User: The target is a probable UbiX-like flavin prenyltransferase.

Target sequence: MKIIVGITGATGAIFGIRILQMLKSSEVETHLIMSPWAHATIQHETSYSVKEVEGLADHSYSYKDQAARISSGSYRVDGMIVAPCSMKTLASIRMGLADNLLTRSADVMLKERKKLLLMTRETPLNTIHLENMTALSKMGTIIFPPMPAFYNHPENVNDIIDHLAYRALDQFEIDTLGAKRWDGMKYRTKI

Starting antibody Fv, numbered sequentially along each chain: VH: EVQLVESGGGLVQPGGSLRLSCAASGFTLRDYYMHWVRQAPGKGLEWVASINPERGSTSYADSVKGRFTISADTSKNTAYLQMNSLRAEDTAVYYCARGSYSDITYTFTRLPFDYWGQGTLVTVSS VL: DIQMTQSPSSLSASVGDRVTITCRASQSIFEFLAWYQQKPGKAPKLLIYSYDKLQSGVPSRFSGSRSGTDFTLTISSLQPEDFATYYCQQLLSRITFGQGTKVEIK

Computed backbone of the complex, before any changes:
Amino acid sequence: MKIIVGITGATGAIFGIRILQMLKSSEVETHLIMSPWAHATIQHETSYSVKEVEGLADHSYSYKDQAARISSGSYRVDGMIVAPCSMKTLASIRMGLADNLLTRSADVMLKERKKLLLMTRETPLNTIHLENMTALSKMGTIIFPPMPAFYNHPENVNDIIDHLAYRALDQFEIDTLGAKRWDGMKYRTKI
Amino acid sequence: EVQLVESGGGLVQPGGSLRLSCAASGFTLRDYYMHWVRQAPGKGLEWVASINPERGSTSYADSVKGRFTISADTSKNTAYLQMNSLRAEDTAVYYCARGSYSDITYTFTRLPFDYWGQGTLVTVSS
Amino acid sequence: DIQMTQSPSSLSASVGDRVTITCRASQSIFEFLAWYQQKPGKAPKLLIYSYDKLQSGVPSRFSGSRSGTDFTLTISSLQPEDFATYYCQQLLSRITFGQGTKVEIK
Repeated sequence: MKIIVGITGATGAIFGIRILQMLKSSEVETHLIMSPWAHATIQHETSYSVKEVEGLADHSYSYKDQAARISSGSYRVDGMIVAPCSMKTLASIRMGLADNLLTRSADVMLKERKKLLLMTRETPLNTIHLENMTALSKMGTIIFPPMPAFYNHPENVNDIIDHLAYRALDQFEIDTLGAKRWDGMKYRTKI
Repeated sequence: EVQLVESGGGLVQPGGSLRLSCAASGFTLRDYYMHWVRQAPGKGLEWVASINPERGSTSYADSVKGRFTISADTSKNTAYLQMNSLRAEDTAVYYCARGSYSDITYTFTRLPFDYWGQGTLVTVSS
Repeated sequence: DIQMTQSPSSLSASVGDRVTITCRASQSIFEFLAWYQQKPGKAPKLLIYSYDKLQSGVPSRFSGSRSGTDFTLTISSLQPEDFATYYCQQLLSRITFGQGTKVEIK
């Protein structure tokens, strides 16, 4: 199984990193693309280095390398996750503006009818943002805003991040070692 | 109380087969990753195999891939290790271990092995 | 696979000594490391997970730390019951253990 992971400059770089960490423990081949601003966001928001993050992926690509193999529909990829997804990236994908490797790869997912998940992060949202999300949702794109859940009783921020990363990977039916699975029936059964 | 009890170890000739069992009590096997770890006499710990009993997904160390099969029967609350084409270097104490929810609710703590069985000895010799 | 190299392979120390055991990963494993204690003839026992978090019931004299790919288990004041072999374990990808460190009490 081959998954493209895109990290853009919206707040929440940890979501992309956690997804890569979870994929590292599975037999999923990962292809990483980071937007230029993602480097600054990683350094600002996390204690991780960009080099460490790149080391998680099996393949890491320059954002500008539109000749990369993942830019071609003939190179078989099973899906793509963009986490976090900025409103700029959302708009570019919606309008088919494939002017960099990340948006080109997403455009390929759409035309090849492969699963595309966008962890869209912005608040509050304006009508343009919502219309772009709607248009992509109608095309089968998974619009996945990183909204916290509390029914699993998170005790800290990492519990929230882990749950959201797990649920994003669950859309691809990827079994991640070490992820706690929420099952509403299980947690409501008092033993 | 959480308990893991291994059984099925013994003496076997090279090329032979054994099936190890790990009977779990005090928890529902379906909810936890289960692992087999072996320790050759006087040597360190070596991970062998893991299973997610809910999904049935498995992983194996390269040294045993193609020869060993991990499985689980959630109705019997028991994990298994089928060992085929045994070699002298497979001689070890075999532990089963539970990948845990720790007392801390981190879902990404990479479930360490919080409970281990007592181990069962497998001896492969002519 | 990610290689875990422990040092020293063995050490001798007196009751009350500060003991330090080091484990080096061949690549970044982030915080995904656990420490185990194994006494002769017994199954391993979890001490520390996520490199610095104590498992319930583990004495506070045990602590863990990290510097890049180097991880350290420290026993601040060695006790007679701490005679054992200690293993590190990486949990990022395809579980691997260090070779072990035997702690002998003089």

Model: All structures and binding effects here come from computation, not measurement.

User: What does heavy Arg55Trp/Tyr106Asp do?

Model: It underperforms the starting design by a wide margin in silico. Heavy Arg55, in CDR-H2, forms a salt bridge with target Asp170, while heavy Tyr106, in CDR-H3, grazes target Asp162. The variant has no reliable pose, but it plausibly trades a favorable charge pair for repulsion between acids.

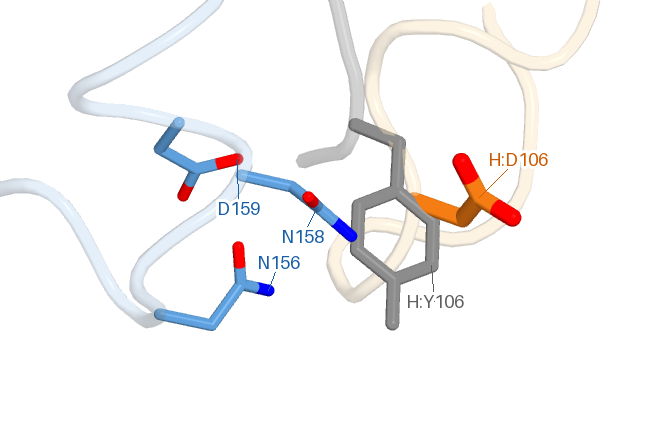
Heavy Tyr106Asp near target Asn156, Asn158 and Asp159, with the old side chain gray, the new one orange and target residues blue. Dashes in these pictures mark polar contacts in a single prediction; some don't hold up in repeat predictions, and the text doesn't count them.

User: And heavy Tyr33Trp with light Leu92Phe?

Model: The pair is predicted to be strongly deleterious. Heavy Tyr33, in CDR-H1, hydrogen-bonds to target Asp175 and the Thr176 backbone and rests on Leu177. Light Leu92, in CDR-L3, lies against target Lys24 and Leu56. Either larger ring may crowd its site, though the placement is too uncertain to tell.

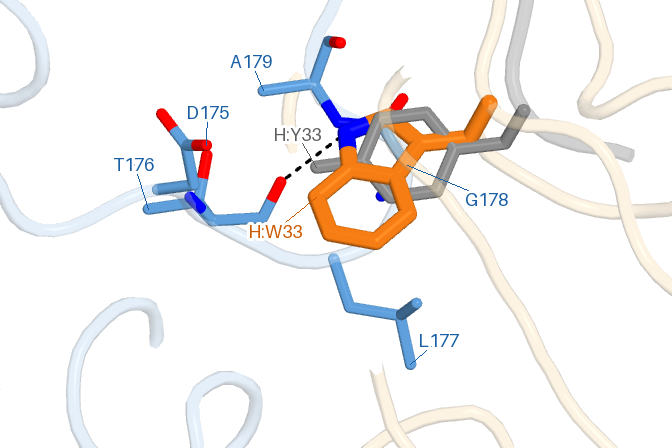
Heavy Tyr33Trp beside the target stretch from Asp175 to Ala179.

User: How does light Ser28Glu/Phe30Tyr fare?

Model: It is predicted to be very harmful. In CDR-L1, light Ser28 hydrogen-bonds to target Glu52, and light Phe30 nestles against target Tyr48, Glu52 and Leu56. No dependable pose emerges. Glutamate could repel Glu52, and tyrosine brings a hydroxyl to a partly nonpolar patch.

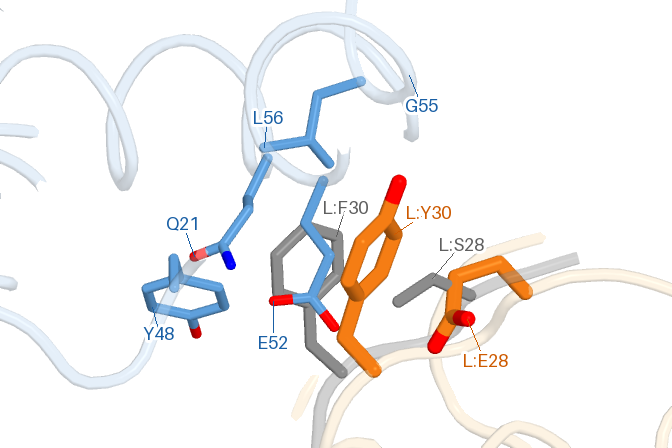
Light Ser28Glu/Phe30Tyr with target Gln21, Tyr48, Glu52 and Leu56.

User: What about heavy Glu54Tyr with light Phe30Ala?

Model: This variant underperforms in silico. Heavy Glu54, in CDR-H2, only brushes target Arg181, whereas light Phe30 is well packed. Removing that ring seems the likelier cost, but the new contacts are uncertain and neither substitution is tested alone.

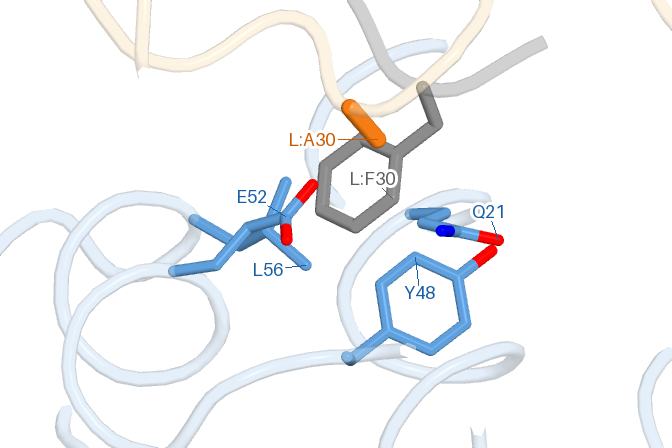
Light Phe30Ala facing target Gln21, Tyr48, Glu52 and Leu56.

User: And light Phe30Ser/Ser93Asp?

Model: The predicted effect is severely deleterious, and the model cannot place the antibody reliably. Serine probably cannot cover the patch that light Phe30 does. In CDR-L3, light Ser93 hydrogen-bonds to the backbone of target Lys24, and aspartate lacks the hydroxyl to donate such a bond.

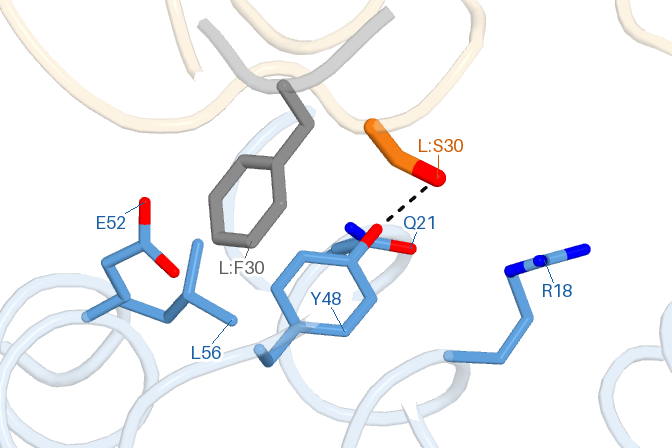
Light Phe30Ser with target Arg18, Gln21, Tyr48, Glu52 and Leu56.

User: What happens with heavy Tyr101Trp and light Phe30His?

Model: They underperform heavily in silico. Heavy Tyr101, in CDR-H3, leans on target Lys180, and tryptophan adds bulk there. Histidine keeps a ring at light 30 but makes it smaller and more polar. With no trustworthy pose, a preference for phenylalanine is an inference from the four pairs that replace it.

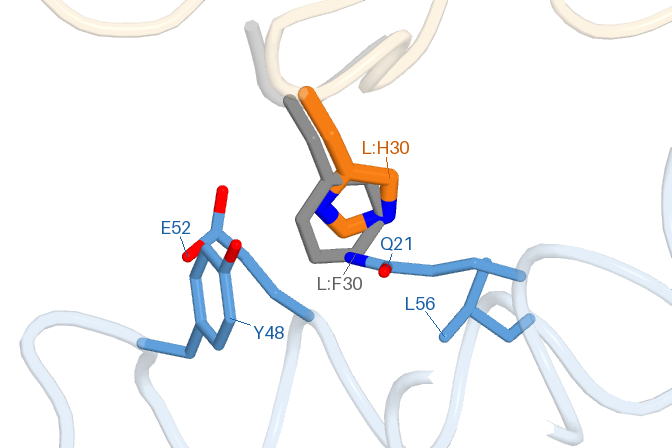
Light Phe30His, overlaid on the incumbent's pose, near target Tyr48, Glu52 and Leu56.

User: How about heavy Arg55Lys with light Leu92Asp?

Model: That combination is predicted to be highly harmful. Lysine retains the charge that pairs with target Asp170 but lacks arginine's broad, flat tip. Aspartate puts a charge where light Leu92 meets target Leu56. Either could matter, and the pose is unresolved.

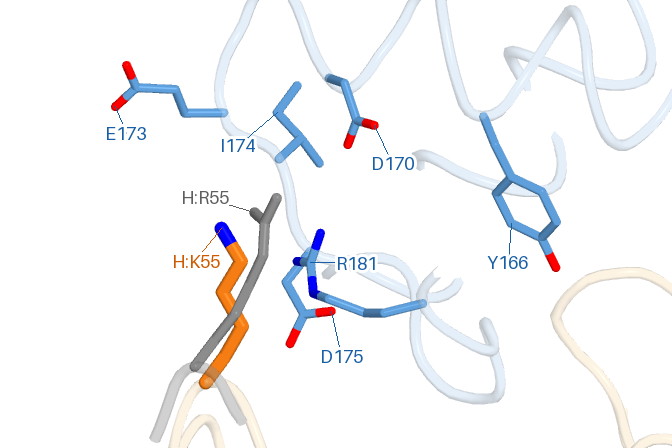
Heavy Arg55Lys near target Tyr166, Asp170, Asp175 and Arg181.

User: What does heavy Tyr33Asn/Ile104Thr do?

Model: It outperforms the starting design in silico and becomes the incumbent. Heavy Asn33 still touches target Leu177, though tyrosine's two hydrogen bonds are gone. In CDR-H3, heavy Ile104 has no stable partner, whereas threonine settles against target Glu155. A smaller polar residue may suit that loop, but the credit belongs to the pair.

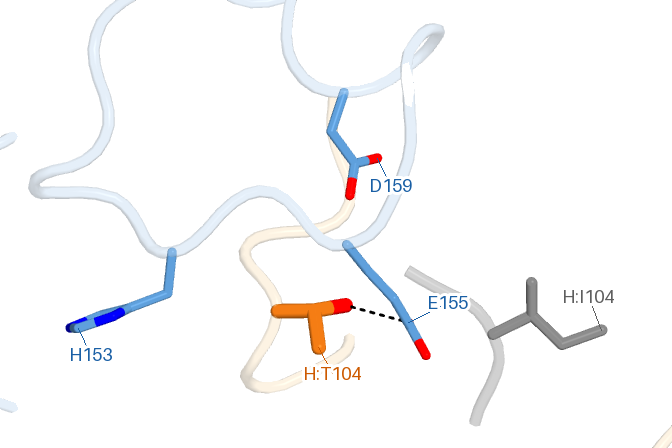
Heavy Ile104Thr near target His153, Glu155 and Asp159, with the old binder overlaid on the new pose.

User: And heavy Glu54Pro with light Ser28Arg?

Model: This variant falls far behind in silico, underperforming the incumbent with no reliable pose. Heavy Glu54 now lies against target Arg181, and proline could distort its loop. Light Ser28 hydrogen-bonds to target Glu52. Since acidic and basic replacements both appear in losing pairs, its small size may matter more than charge.

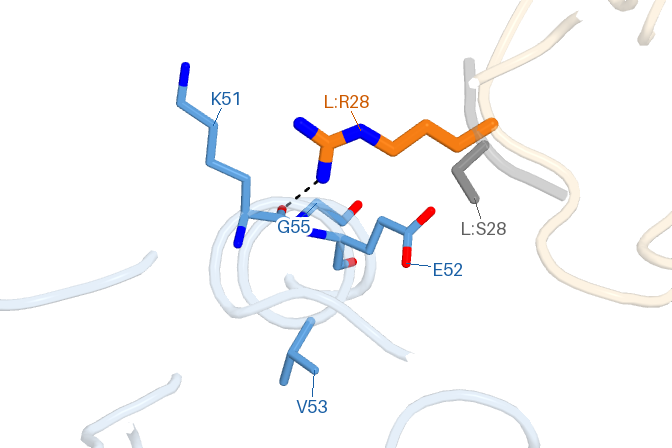
Light Ser28Arg near target Lys51, Glu52, Val53 and Gly55.

User: What about heavy Asp103Gly/Thr104Ser?

Model: It is predicted to be beneficial and becomes the incumbent. Glycine gives up heavy Asp103's salt bridge to target Arg188. Heavy Ser104 leaves target Glu155 and just skims Asn152, His153, Pro154 and Lys180. Elsewhere, heavy Asp31 gains a salt bridge to target Lys180, and heavy Arg55 leaves target Asp175. These contacts do not clearly explain the gain; smaller residues may let CDR-H3 settle more easily.

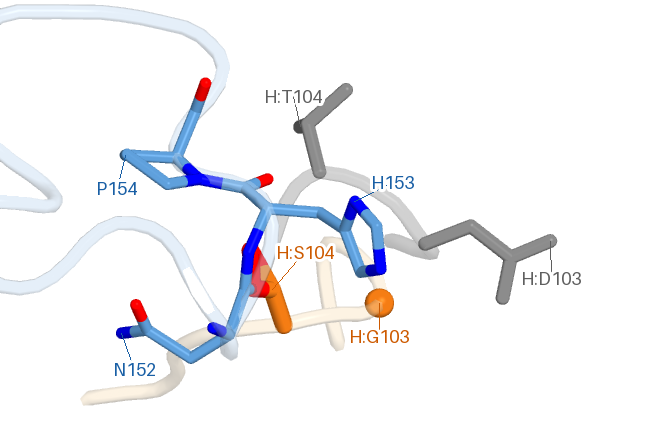
Heavy Asp103Gly/Thr104Ser near target Asn152, His153 and Pro154, with the old binder overlaid on the new pose.

User: How does heavy Arg110Lys with light Glu31Asp compare?

Model: It is predicted to be harmful. Neither side chain at heavy 110, in CDR-H3, holds a lasting contact. Light Glu31, in CDR-L1, hydrogen-bonds to and rests on target Tyr48, which the shorter aspartate hardly reaches. That lost reach is a plausible cause.

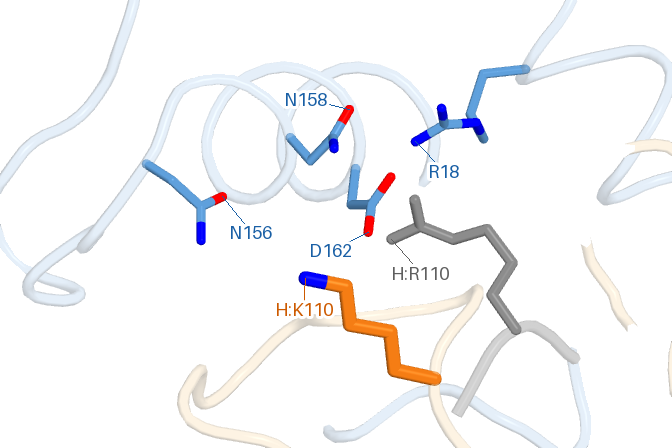
Heavy Arg110Lys with target Arg18, Asn156, Asn158 and Asp162.

User: And heavy Arg55Lys with light Glu31Ile?

Model: These substitutions are predicted to be strongly deleterious. Isoleucine cannot make light Glu31's hydrogen bond to target Tyr48, and lysine alters the partner of target Asp170. Disturbing both chains may compound the damage, though no convincing pose shows how.

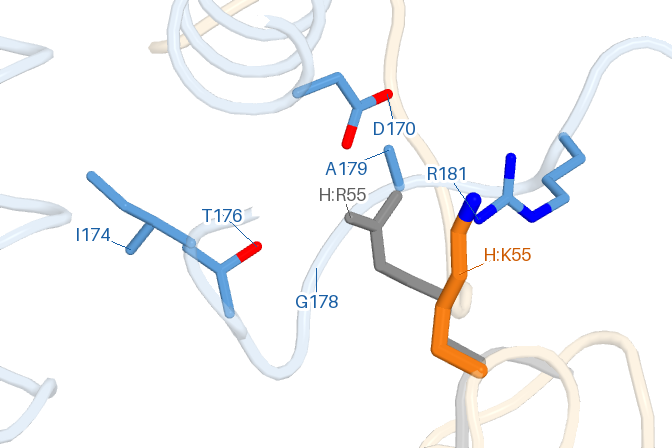
Heavy Arg55Lys, overlaid on the incumbent's pose, near target Asp170, Ile174, Thr176 and Arg181.

User: What does heavy Ser50Arg/Asn52Ile do?

Model: It underperforms badly in silico. Both CDR-H2 replacements press against target Leu177, which heavy Ser50 only grazes, but heavy Asn52's hydrogen bond to that residue's backbone disappears. Heavy Asn33 also loses its packing and hydrogen bond there, and light Ser93 loses its bond to target Lys24. Bulk seems a poor exchange for these polar contacts.

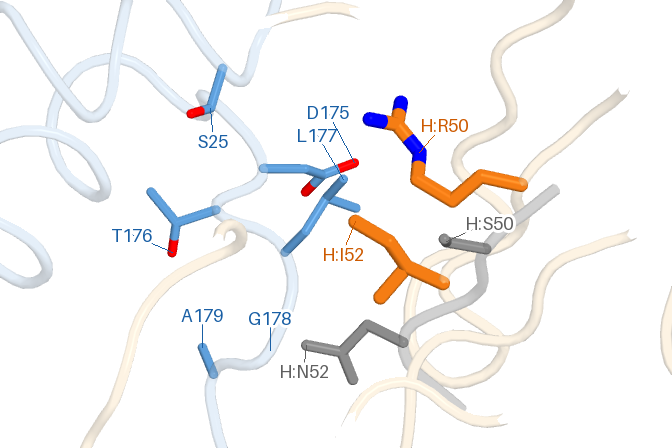
Heavy Ser50Arg/Asn52Ile beside target Asp175, Thr176, Leu177 and Gly178.

User: How about heavy Arg55Lys/Ser104Glu?

Model: The prediction is that it is harmful. Heavy Lys55 keeps the salt bridge to target Asp170 and adds a hydrogen bond to Tyr166, while heavy Glu104 finds no steady partner. The pose shifts: heavy Arg110 gains a bond to the target Gln21 backbone, but heavy Asp31 loses target Lys180 and heavy Asn52 loses target Leu177. Those losses may outweigh the gains.

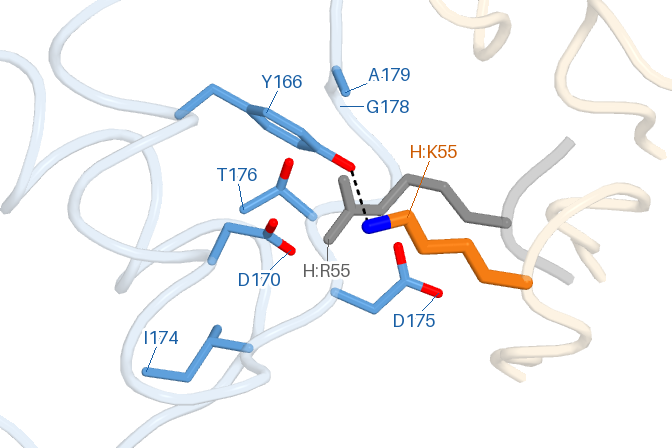
Heavy Arg55Lys with target Tyr166, Asp170, Asp175 and Thr176.

User: And heavy Glu54Ser/Arg110Lys?

Model: This pair underperforms the incumbent in silico. Heavy Glu54 lies along target Arg181 and hydrogen-bonds to its backbone, whereas serine makes only glancing contact. Light Leu92 also slips off target Leu56. New hydrogen bonds from heavy Lys110 to target Ser25 and from heavy Ser57 to target Asp175 apparently do not compensate.

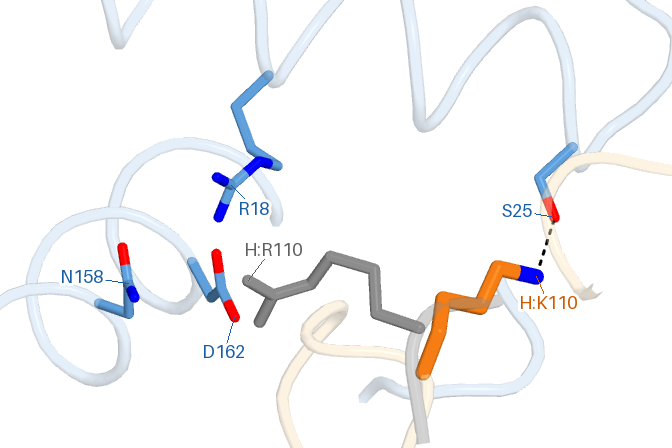
Heavy Arg110Lys near target Arg18, Ser25, Asn158 and Asp162.

User: What about heavy Glu54Leu/Ser104Ile?

Model: It is predicted to be deleterious. Heavy Leu54 loses the hydrogen bond to target Arg181 and merely brushes that residue and Tyr187. Heavy Ile104 sits more closely against target Asn152 and His153 than serine does, but nonpolar contact with this polar loop may be worth little.

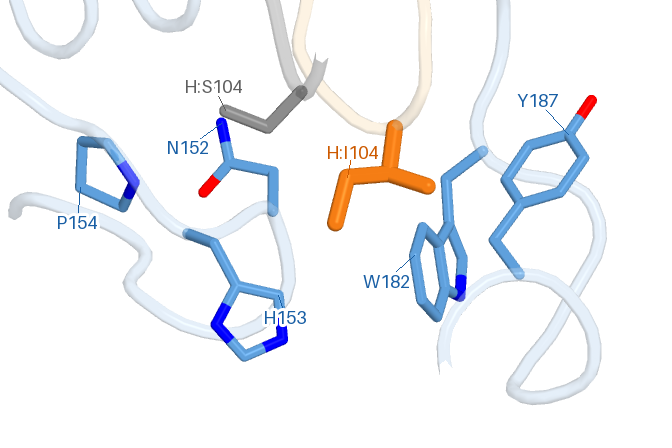
Heavy Ser104Ile near target Asn152, His153, Pro154, Trp182 and Tyr187.

User: How does heavy Tyr106Phe/Pro112Ala fare?

Model: It is predicted to be helpful and becomes the incumbent. Heavy Tyr106 only skims target Tyr166, Gly178 and Ala179, whereas phenylalanine packs against Met22, Tyr166 and Thr176. Dropping the hydroxyl plausibly suits this largely nonpolar site. Heavy 112 has no steady contact either way, but removing proline may relax CDR-H3, so neither substitution earns sole credit.

The pose shifts too. Heavy Asn52 and Ser57 gain hydrogen bonds to target Asp175, and heavy Arg55 lies against target Asp170. Heavy Asp31 releases target Lys180, and heavy Asn33 releases target Leu177.

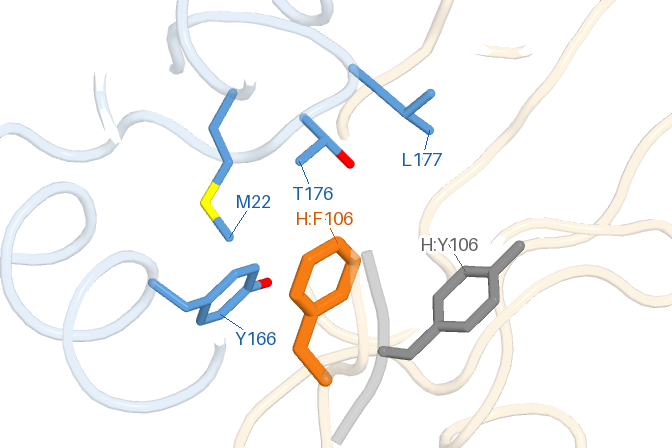
Heavy Tyr106Phe among target Met22, Tyr166, Thr176 and Leu177.

User: Which design is best overall?

Model: The incumbent, carrying heavy Tyr33Asn/Asp103Gly/Ile104Ser/Tyr106Phe/Pro112Ala and an unchanged light chain. It greatly outperforms the start in silico, and its interface is confidently modelled.

Its sequence is: VH: EVQLVESGGGLVQPGGSLRLSCAASGFTLRDYNMHWVRQAPGKGLEWVASINPERGSTSYADSVKGRFTISADTSKNTAYLQMNSLRAEDTAVYYCARGSYSGSTFTFTRLAFDYWGQGTLVTVSS VL: DIQMTQSPSSLSASVGDRVTITCRASQSIFEFLAWYQQKPGKAPKLLIYSYDKLQSGVPSRFSGSRSGTDFTLTISSLQPEDFATYYCQQLLSRITFGQGTKVEIK

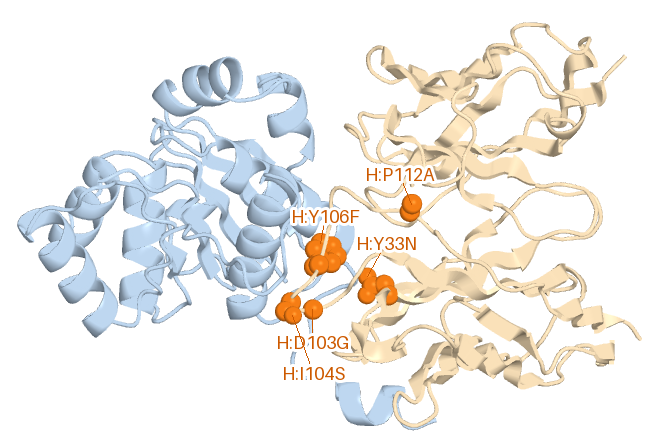
The whole final complex, with the target pale blue, the binder pale orange and side chains that differ from the start as orange spheres.

User: What does this target want from a binder?

Model: The predictions favor nonpolar rings against its helices, supported by well-placed polar partners. Heavy Phe106 and Phe108 share target Met22 and Thr176, with heavy Phe108 extending to target Arg18, Gln21 and Asp162. Light Phe30 covers target Tyr48 and Leu56, while light Phe32 and Leu92 flank target Gln21.

Target acids are met by arginines: Asp170 by heavy Arg55, Glu155 and Asp159 by heavy Arg110, Glu52 by light Arg66 in the framework, and Glu27 by light Arg94. Short polar side chains supply hydrogen bonds, from heavy Asn52 and Ser57 to target Asp175, heavy Thr109 to target Asp162, light Ser28 to target Glu52, and light Ser93 to target Lys24. Light Glu31 appears to need its full length to reach target Tyr48.

The predictions also favor small residues at heavy 103 and 104, where the Gly103 backbone ends up bonded to target Tyr166. They argue against bulk at heavy 33, 50 and 52, lysine in place of heavy Arg55 or Arg110, and replacing heavy Glu54 or light Phe30. Because every variant pairs two substitutions, each single-position preference remains an inference.